Interviewer: The target is a DJ-1/PfpI domain-containing protein from Candidatus Micrarchaeum sp., possibly just one domain of it: MKVLVFIPPNDFKDESLEMVKMFFDRWKVENKLTSYSKKDCVGYHGATYTPDINTNRVDPSDYDGIVLIDGKGVDTYKLYEFRPLLDLIMQFNNSGKLICAIGNATKIVARANIIKGKKIAKPEEEETRRAVVLFHGVPAEEGYAISDNIATISSYESIEQAMPEVLERIGVK

The starting design is a 63-residue minibinder: QNYTREEVIDKLKKYIEMAKEGKAGELTAEVLEDIKENVEEAEDDKEIADYYEMFFDEVEENQ

Modelled complex:
Amino acid sequence: MKVLVFIPPNDFKDESLEMVKMFFDRWKVENKLTSYSKKDCVGYHGATYTPDINTNRVDPSDYDGIVLIDGKGVDTYKLYEFRPLLDLIMQFNNSGKLICAIGNATKIVARANIIKGKKIAKPEEEETRRAVVLFHGVPAEEGYAISDNIATISSYESIEQAMPEVLERIGVK
Amino acid sequence: QNYTREEVIDKLKKYIEMAKEGKAGELTAEVLEDIKENVEEAEDDKEIADYYEMFFDEVEENQ
């Protein structure tokens, strides 16, 4: 089991990434960091990570899914318009592989046009909520929602509740 | 995917100046400089095209 973790180049939410890494370590899920380039990525609180691979170089056959980390950088770099990321998400979806989005990163999944009829956790950000409706997702009141291969988590505060179920759904025990 | 590295860099230099004047939409000069550095280091035409597409529509819509 090998999963990609996409982080914005700047202003990614440190708490979200740390929680995801903690669960992957605990559950022994191999993971690789990816972003729009291989340059260092810096979170809100200064956590700095060098991506293992640029998203545009990912071979989707090497991975079992992707987790998309939230943060202001989603908007400042307009990552929901980054074609290699959207194509990767669509390829994972076509293969029934995990797609997990936290907070405003849900906007990226909506823009990949794969959420029609899917139960989507209600994001805190209004713009992201509008994108879910625009792309015909079904908003949920829970802090996370799982619909087929698509998992959405409202904010880092819901990762602890969501991740065990997400990991069990993709066959990690 | 007909974009040469030189053509994209020349456009980015222009767009960076436009961003300093508030004419590049929501893209800042800092973000555009970062994209330009990635185009300078890009290994093939596909990478160059991918980076170009990140900013083209946003900047052109605000001209």
């Amino acid at each position: 089991m090998k999963v990609l973790v996409f982080i914005p180049p700047n202003d990614f939410k440190d708490e979200s990434l740390e929680m995801v890494k903690m669960f992957f370590d605990r559950w022994k899920v191999e993971n690789k960091l990816t972003s729009y380039s291989k340059k260092d990525c810096v979170g809100y609180h200064g956590a700095t990570y060098t991506p293992d691979i640029n998203t545009n170089r990912v071979d989707p056959s090497d991975y079992d899914g992707i987790v998309l980390i939230d943060g202001k950088g989603v908007d400042t770099y307009k990552l929901y318009e980054f074609r290699p990321l959207l194509d990767l998400i669509m390829q994972f979806n076509n293969s029934g592989k995990l797609i997990c989005a936290i907070g405003n990163a849900t906007k990226i999944v909506a823009r990949a046009n794969i959420i029609k009829g899917k139960k989507i956790a209600k994001p805190e950000e209004e713009e992201t909520r509008r994108a879910v409706v625009l792309f015909h997702g079904v908003p949920a009141e829970e802090g996370y929602a799982i619909s087929d291969n698509i998992a959405t988590i409202s904010s880092y505060e819901s990762i602890e509740q969501a991740m065990p179920e997400v990991l069990e759904r993709i066959g990690v025990k | 995917q007909n974009y040469t590295r030189e053509e994209v860099i020349d456009k980015l230099k222009k767009y960076i100046e436009m961003a300093k004047e508030g004419k590049a939409g929501e893209l800042t000069a800092e973000v555009l400089e970062d994209i330009k550095e990635n185009v300078e280091e890009a290994e093939d035409d596909k990478e160059i095209a991918d980076y170009y597409e990140m900013f083209f529509d946003e900047v052109e819509e605000n001209q």

Where do they meet?

Designer: Binder helices 2 and 3 and nearby loops cover the target's aromatic Tyr36, Tyr77 and Phe82, along with its positively charged Lys39, Arg57 and Lys78. All structures and outcomes here are predictions, with no measured affinity behind them. Each candidate is compared with the parent, the best design so far.

Interviewer: Binder Glu47, in helix 3, touches target Asn56 and forms a salt bridge with Arg57. What does E47K do?

Designer: It underperforms badly in silico, with no reliable placement on the target. Lysine probably turns attraction to Arg57 into repulsion.

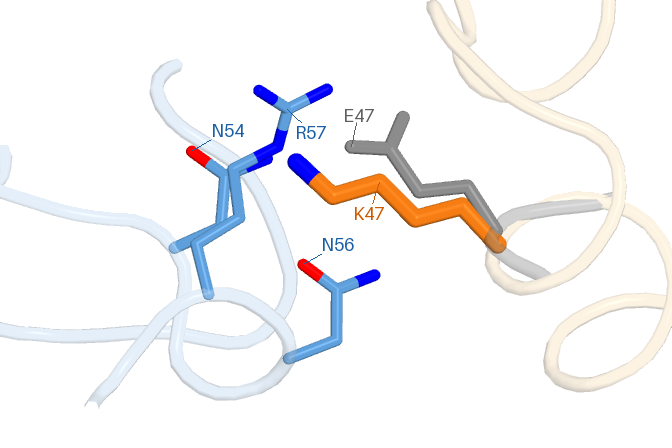
E47K overlaid on the parent's pose near target Asn54, Asn56 and Arg57, with the old side chain gray, the new one orange and target residues blue. Throughout, dashed lines are the polar contacts of just the one model drawn; only those that persist from model to model count as bonds in the text.

Interviewer: Ile35, in binder helix 2, rests against target Tyr36. What about I35K?

Designer: It is predicted to be harmless, but the parent stays. Lys35 hydrogen-bonds to Tyr36 and binder Asp34 gains contacts, while binder Glu43 loses target Arg57. These may cancel out.

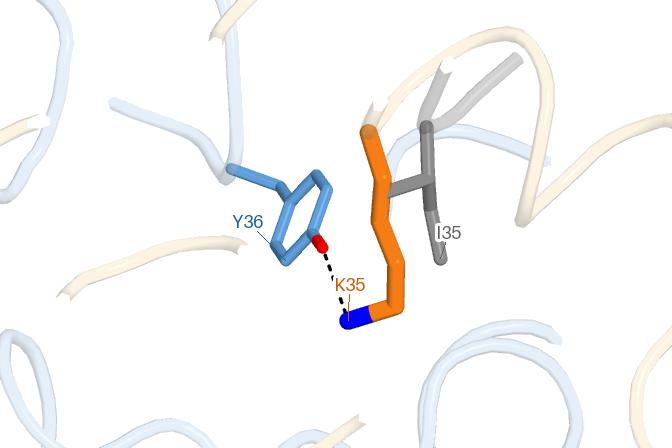
I35K beside target Tyr36.

Interviewer: Binder Leu27 lies in a loop against target Lys78. And L27Y?

Designer: That outperforms in silico and becomes the parent. Tyr27 keeps the contact, perhaps giving the lysine's long chain a broader surface. Binder Asp34 also settles against target Tyr77, and binder Asn38 hydrogen-bonds to target Lys39.

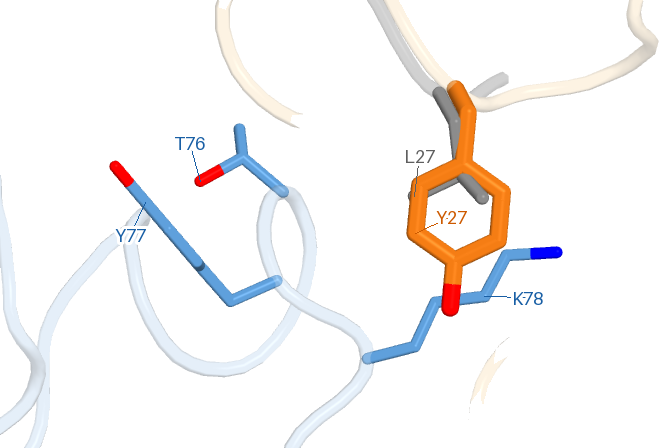
L27Y with target Thr76, Tyr77 and Lys78.

Interviewer: How do V31I, D50Q and E58T fare together? The original residues touch target Tyr77, touch Pro84 and form a salt bridge with Lys78, respectively.

Designer: They are predicted to be very harmful, leaving the binding position uncertain. Crowding or the lost charge pair could matter, but no single change can be blamed.

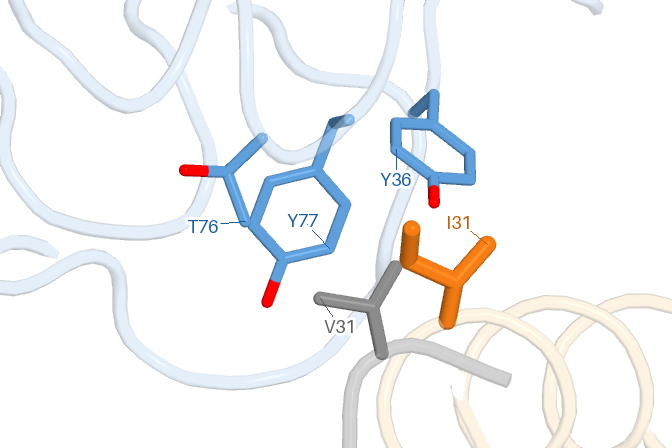
V31I with target Tyr36, Thr76 and Tyr77.

Interviewer: Take Y27E, E43D and D50Q. Tyr27 meets target Lys78, loop residue Glu43 pairs with target Arg57, and Asp50 touches target Pro84.

Designer: This candidate underperforms severely in silico, and no dependable complex emerges. It removes a ring and shortens an acid's reach. It also shares D50Q with the previous candidate, which is suspicious but inconclusive.

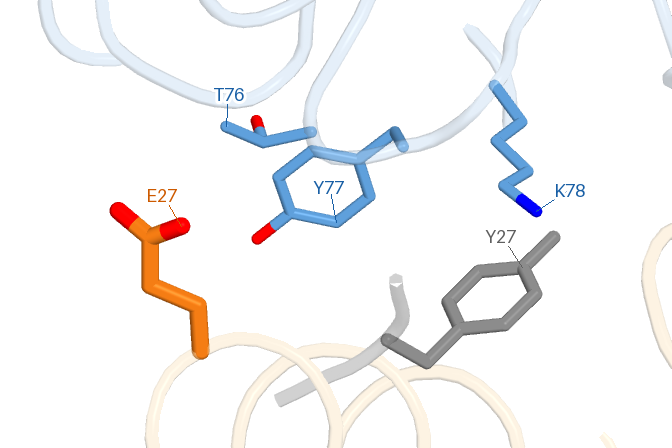
Y27E overlaid on the parent's pose near target Thr76, Tyr77 and Lys78.

Interviewer: What about D50N, at that same helix 3 contact with Pro84?

Designer: It is predicted to be helpful and is carried forward. Asn50 keeps Pro84 and adds a hydrogen bond to target Asn56. The amide is about the acid's size but can donate hydrogen bonds, which likely explains the gain.

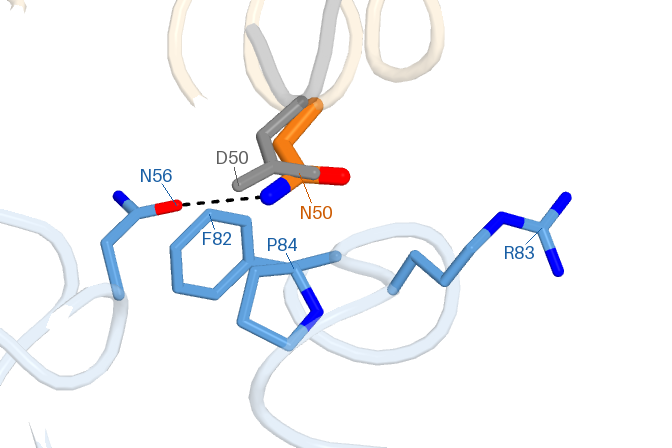
D50N among target Asn56, Phe82, Arg83 and Pro84.

Interviewer: Glu61, in binder helix 3, has no lasting target contact. What happens with E61F?

Designer: The candidate performs about level in silico, so the parent stays. Phe61 makes no stable contact either, and binder Asp34 stops leaning on target Tyr77.

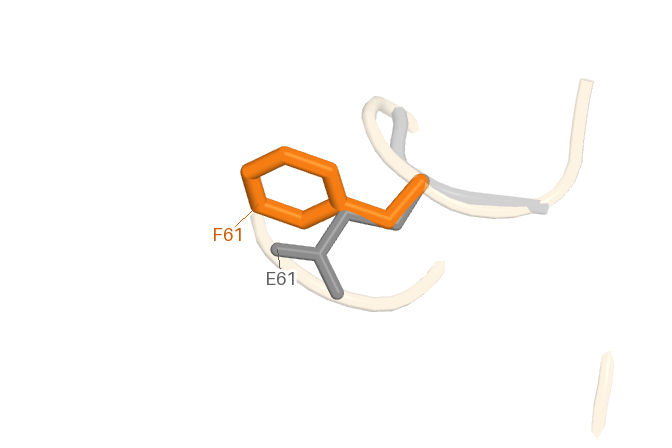
E61F, with no target residue close enough to draw.

Interviewer: And Y3L, in a binder loop with no steady hold on the target?

Designer: Predicted to be harmless, and not kept. Leucine also stays out of the interface, which probably explains the indifference.

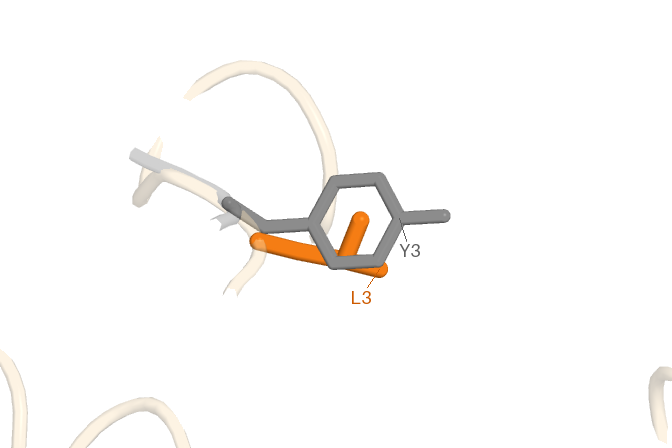
Y3L, with no target residue within drawing range.

Interviewer: Suppose F56K, V59G and E61F come together. All are in helix 3, and none of the old residues consistently touches the target.

Designer: The combination outperforms in silico, and all three enter the parent. The new residues make no steady contact either, but binder Tyr27 gains target Tyr77, while binder Asp34 gives up Tyr77 and gains a backbone hydrogen bond to target Lys39. The effect seems indirect. E61F alone is neutral, and the other two cannot be separated.

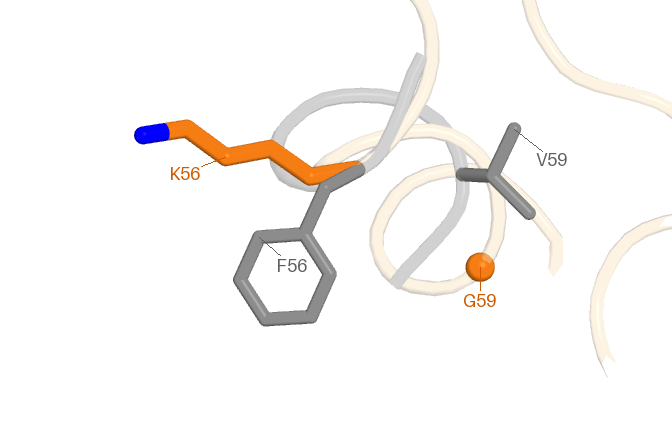
F56K and V59G, with no target residue near enough to show.

Interviewer: Binder Asn50 hydrogen-bonds to target Asn56 and touches Pro84. How does N50M do?

Designer: It is predicted to be very harmful. Methionine lies against target Arg83 and Pro84 but loses the hydrogen bond. Elsewhere, binder Tyr27 loses Tyr77 and Asp34 swaps its bonds to Tyr36 and Lys39 for one to Tyr77. The spot seems to suit a compact polar group.

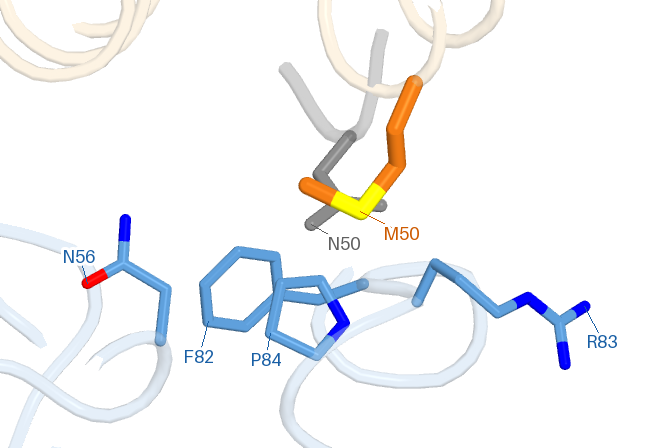
N50M among target Asn56, Phe82, Arg83 and Pro84.

Interviewer: What if E47Y replaces the acid that meets target Asn56 and Arg57?

Designer: It underperforms by a wide margin in silico, with no trustworthy docking. A ring can stack against arginine, but apparently cannot replace this salt bridge.

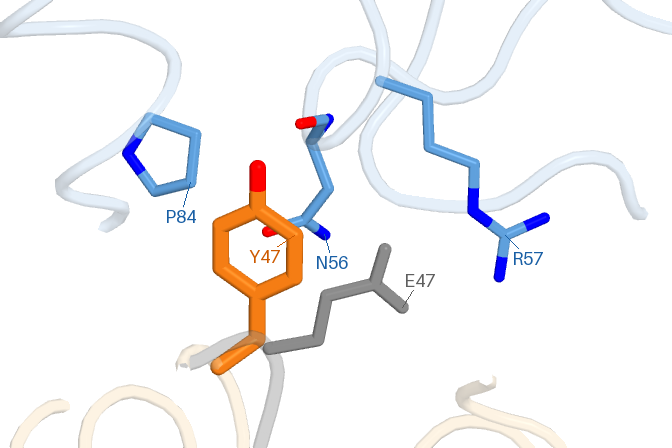
E47Y overlaid on the parent's pose near target Asn56, Arg57 and Pro84.

Interviewer: Asn38, in binder helix 2, hydrogen-bonds to target Lys39. What about N38F?

Designer: The change is predicted to be strongly harmful. The ring touches target Tyr36, Ser37 and Lys39, yet the hydrogen bond goes, as do binder Asp34's bonds to Tyr36 and Lys39. Binder Tyr51 also loses target Phe82. Bulk probably disrupts a polar network here.

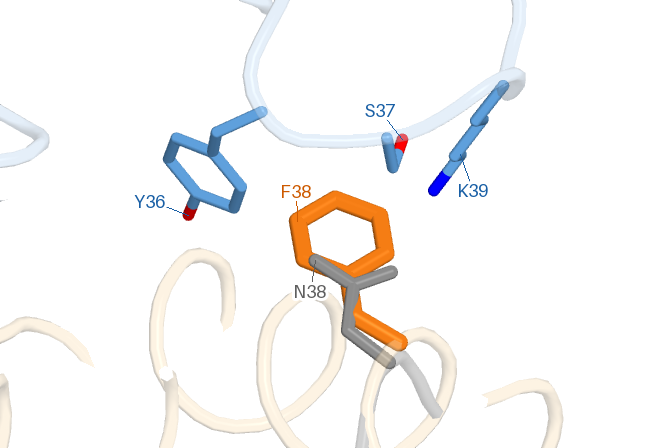
N38F beside target Tyr36, Ser37 and Lys39.

Interviewer: And N38W with E43G and E53R? Asn38 bonds to target Lys39, Glu43 pairs with Arg57, and Glu53 only grazes Arg83.

Designer: In silico, that underperforms heavily. The binder shifts, with Trp38 against target Pro9, Tyr36, Tyr77, Leu79 and Phe82, and a backbone hydrogen bond to Asn56. Gly43 loses Arg57, while Arg53 still just brushes Arg83. The cause can't be isolated, but a well-surrounded tryptophan does not ensure a better prediction.

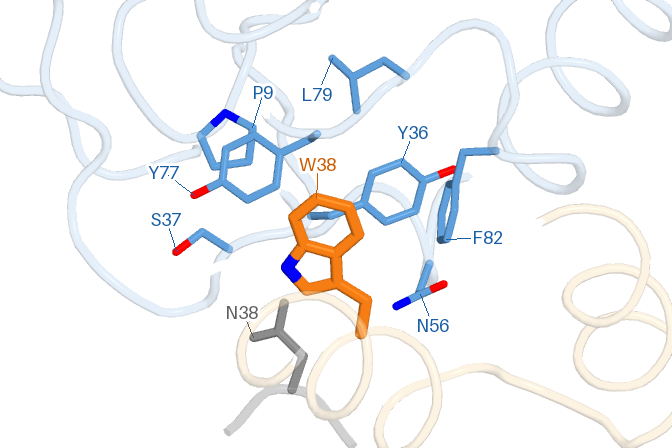
N38W with target Pro9, Tyr36, Ser37, Asn56, Tyr77, Leu79 and Phe82.

Interviewer: How about E47N, again facing target Asn56 and Arg57?

Designer: It is predicted to be very harmful, and the binder's placement becomes unclear. Lysine, tyrosine and asparagine differ widely but all lack negative charge, so pairing with Arg57 is the likely requirement.

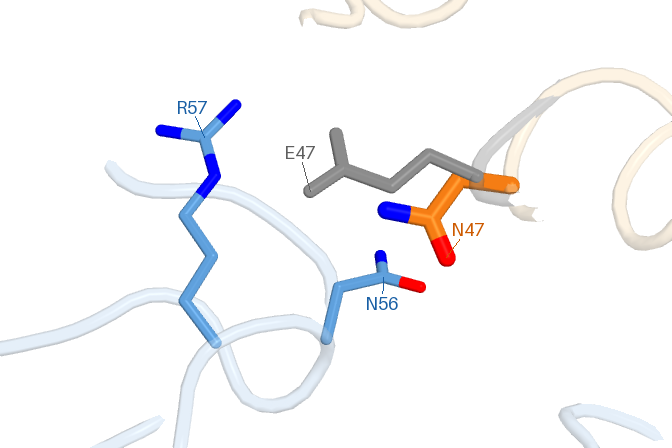
E47N overlaid on the parent's pose near target Asn56 and Arg57.

Interviewer: Consider E37Q, E53L and M54F. Glu37 forms a salt bridge with target Lys39, Glu53 skims Arg83, and Met54 nestles against Tyr36 and Phe82.

Designer: Together they underperform sharply in silico, without a credible bound arrangement. Losing a charge pair may hurt, as may replacing flexible methionine with a rigid ring, but their effects are entangled.

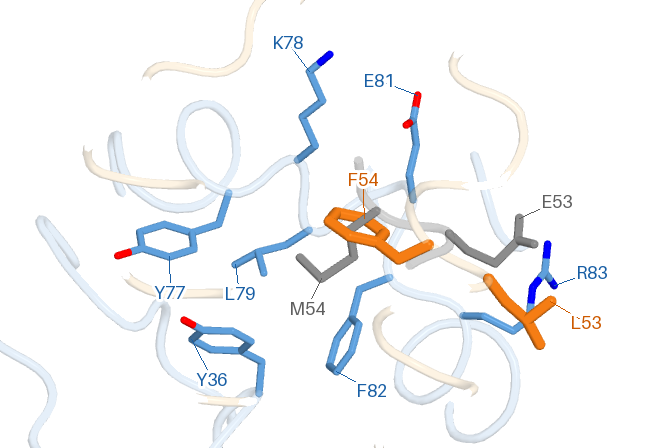
M54F and E53L with target Tyr36, Tyr77, Lys78, Leu79, Glu81, Phe82 and Arg83.

Interviewer: Binder Tyr27 lies against target Tyr77 and Lys78. What does Y27D do?

Designer: It is predicted to be harmful. Asp27 holds neither residue, and binder Glu26 loses its salt bridge to Lys78, though binder Glu41 gains one to Lys39. Given the leucine and tyrosine results, broad surface seems more useful here than opposite charge.

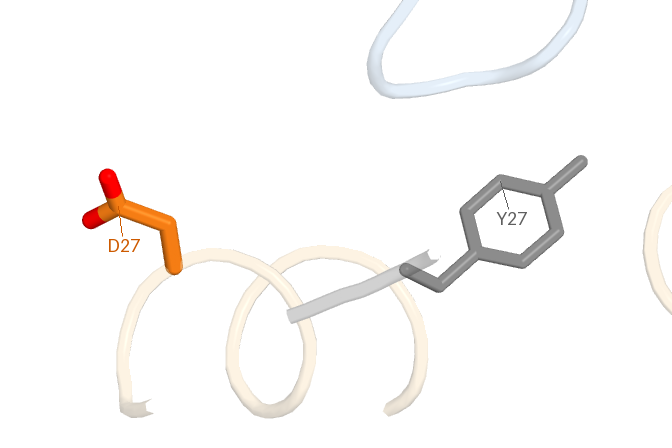
Y27D, with the old binder overlaid on the new pose and no target residue close enough to draw.

Interviewer: What about I35Q, E37Y and N38D? Ile35 touches target Tyr36, while Glu37 and Asn38 engage Lys39 through a salt bridge and a hydrogen bond.

Designer: The set is predicted to be very harmful, yielding no convincing complex. Position 35 tolerates lysine, so suspicion leans toward the two Lys39 partners, though neither change is isolated.

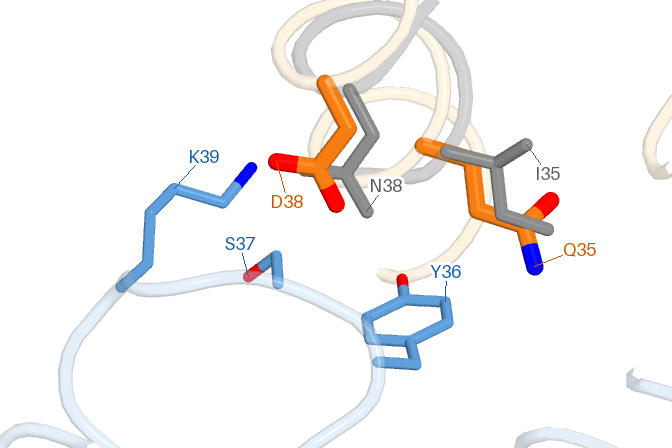
N38D and I35Q overlaid on the parent's pose near target Tyr36, Ser37 and Lys39.

Interviewer: Which design is best overall?

Designer: The one carrying L27Y, D50N, F56K, V59G and E61F. It far outperforms the start in silico, with a confidently predicted interface. Its sequence is: QNYTREEVIDKLKKYIEMAKEGKAGEYTAEVLEDIKENVEEAEDDKEIANYYEMFKDEGEFNQ

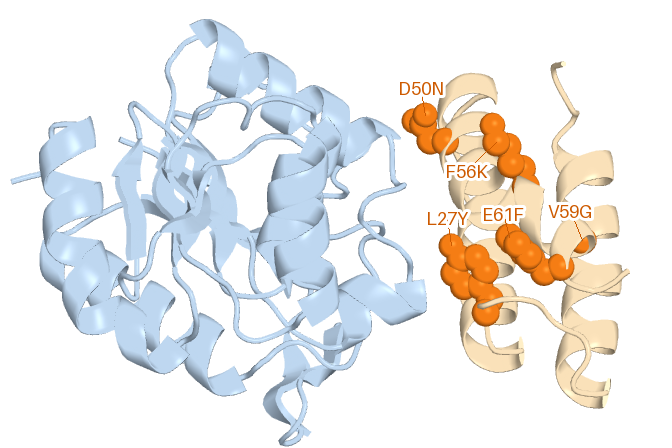
The final complex, with the target pale blue, the binder pale orange and side chains that differ from the start as orange spheres.

Interviewer: So what does this target want from a binder?

Designer: The predictions favor acids facing its positive residues, most clearly binder Glu47 at target Arg57. Glu43 joins it there, Asp34 and Glu37 meet Lys39, and Glu26 meets Lys78. They also favor an aromatic at binder position 27 against Tyr77 and Lys78, and small amides at 38 and 50, bonding to Lys39 and Asn56.

Binder Val31, Ile35, Tyr51 and Met54 cover the target's aromatics, with Tyr51 also hydrogen-bonding to Tyr36, Asn54 and Asn56. Of those four, only position 35 is varied alone, and it accepts lysine.

The predictions argue against removing the charge at 47, putting a short acid at 27, or placing large hydrophobic side chains at 38 or 50, even when they touch more of the target.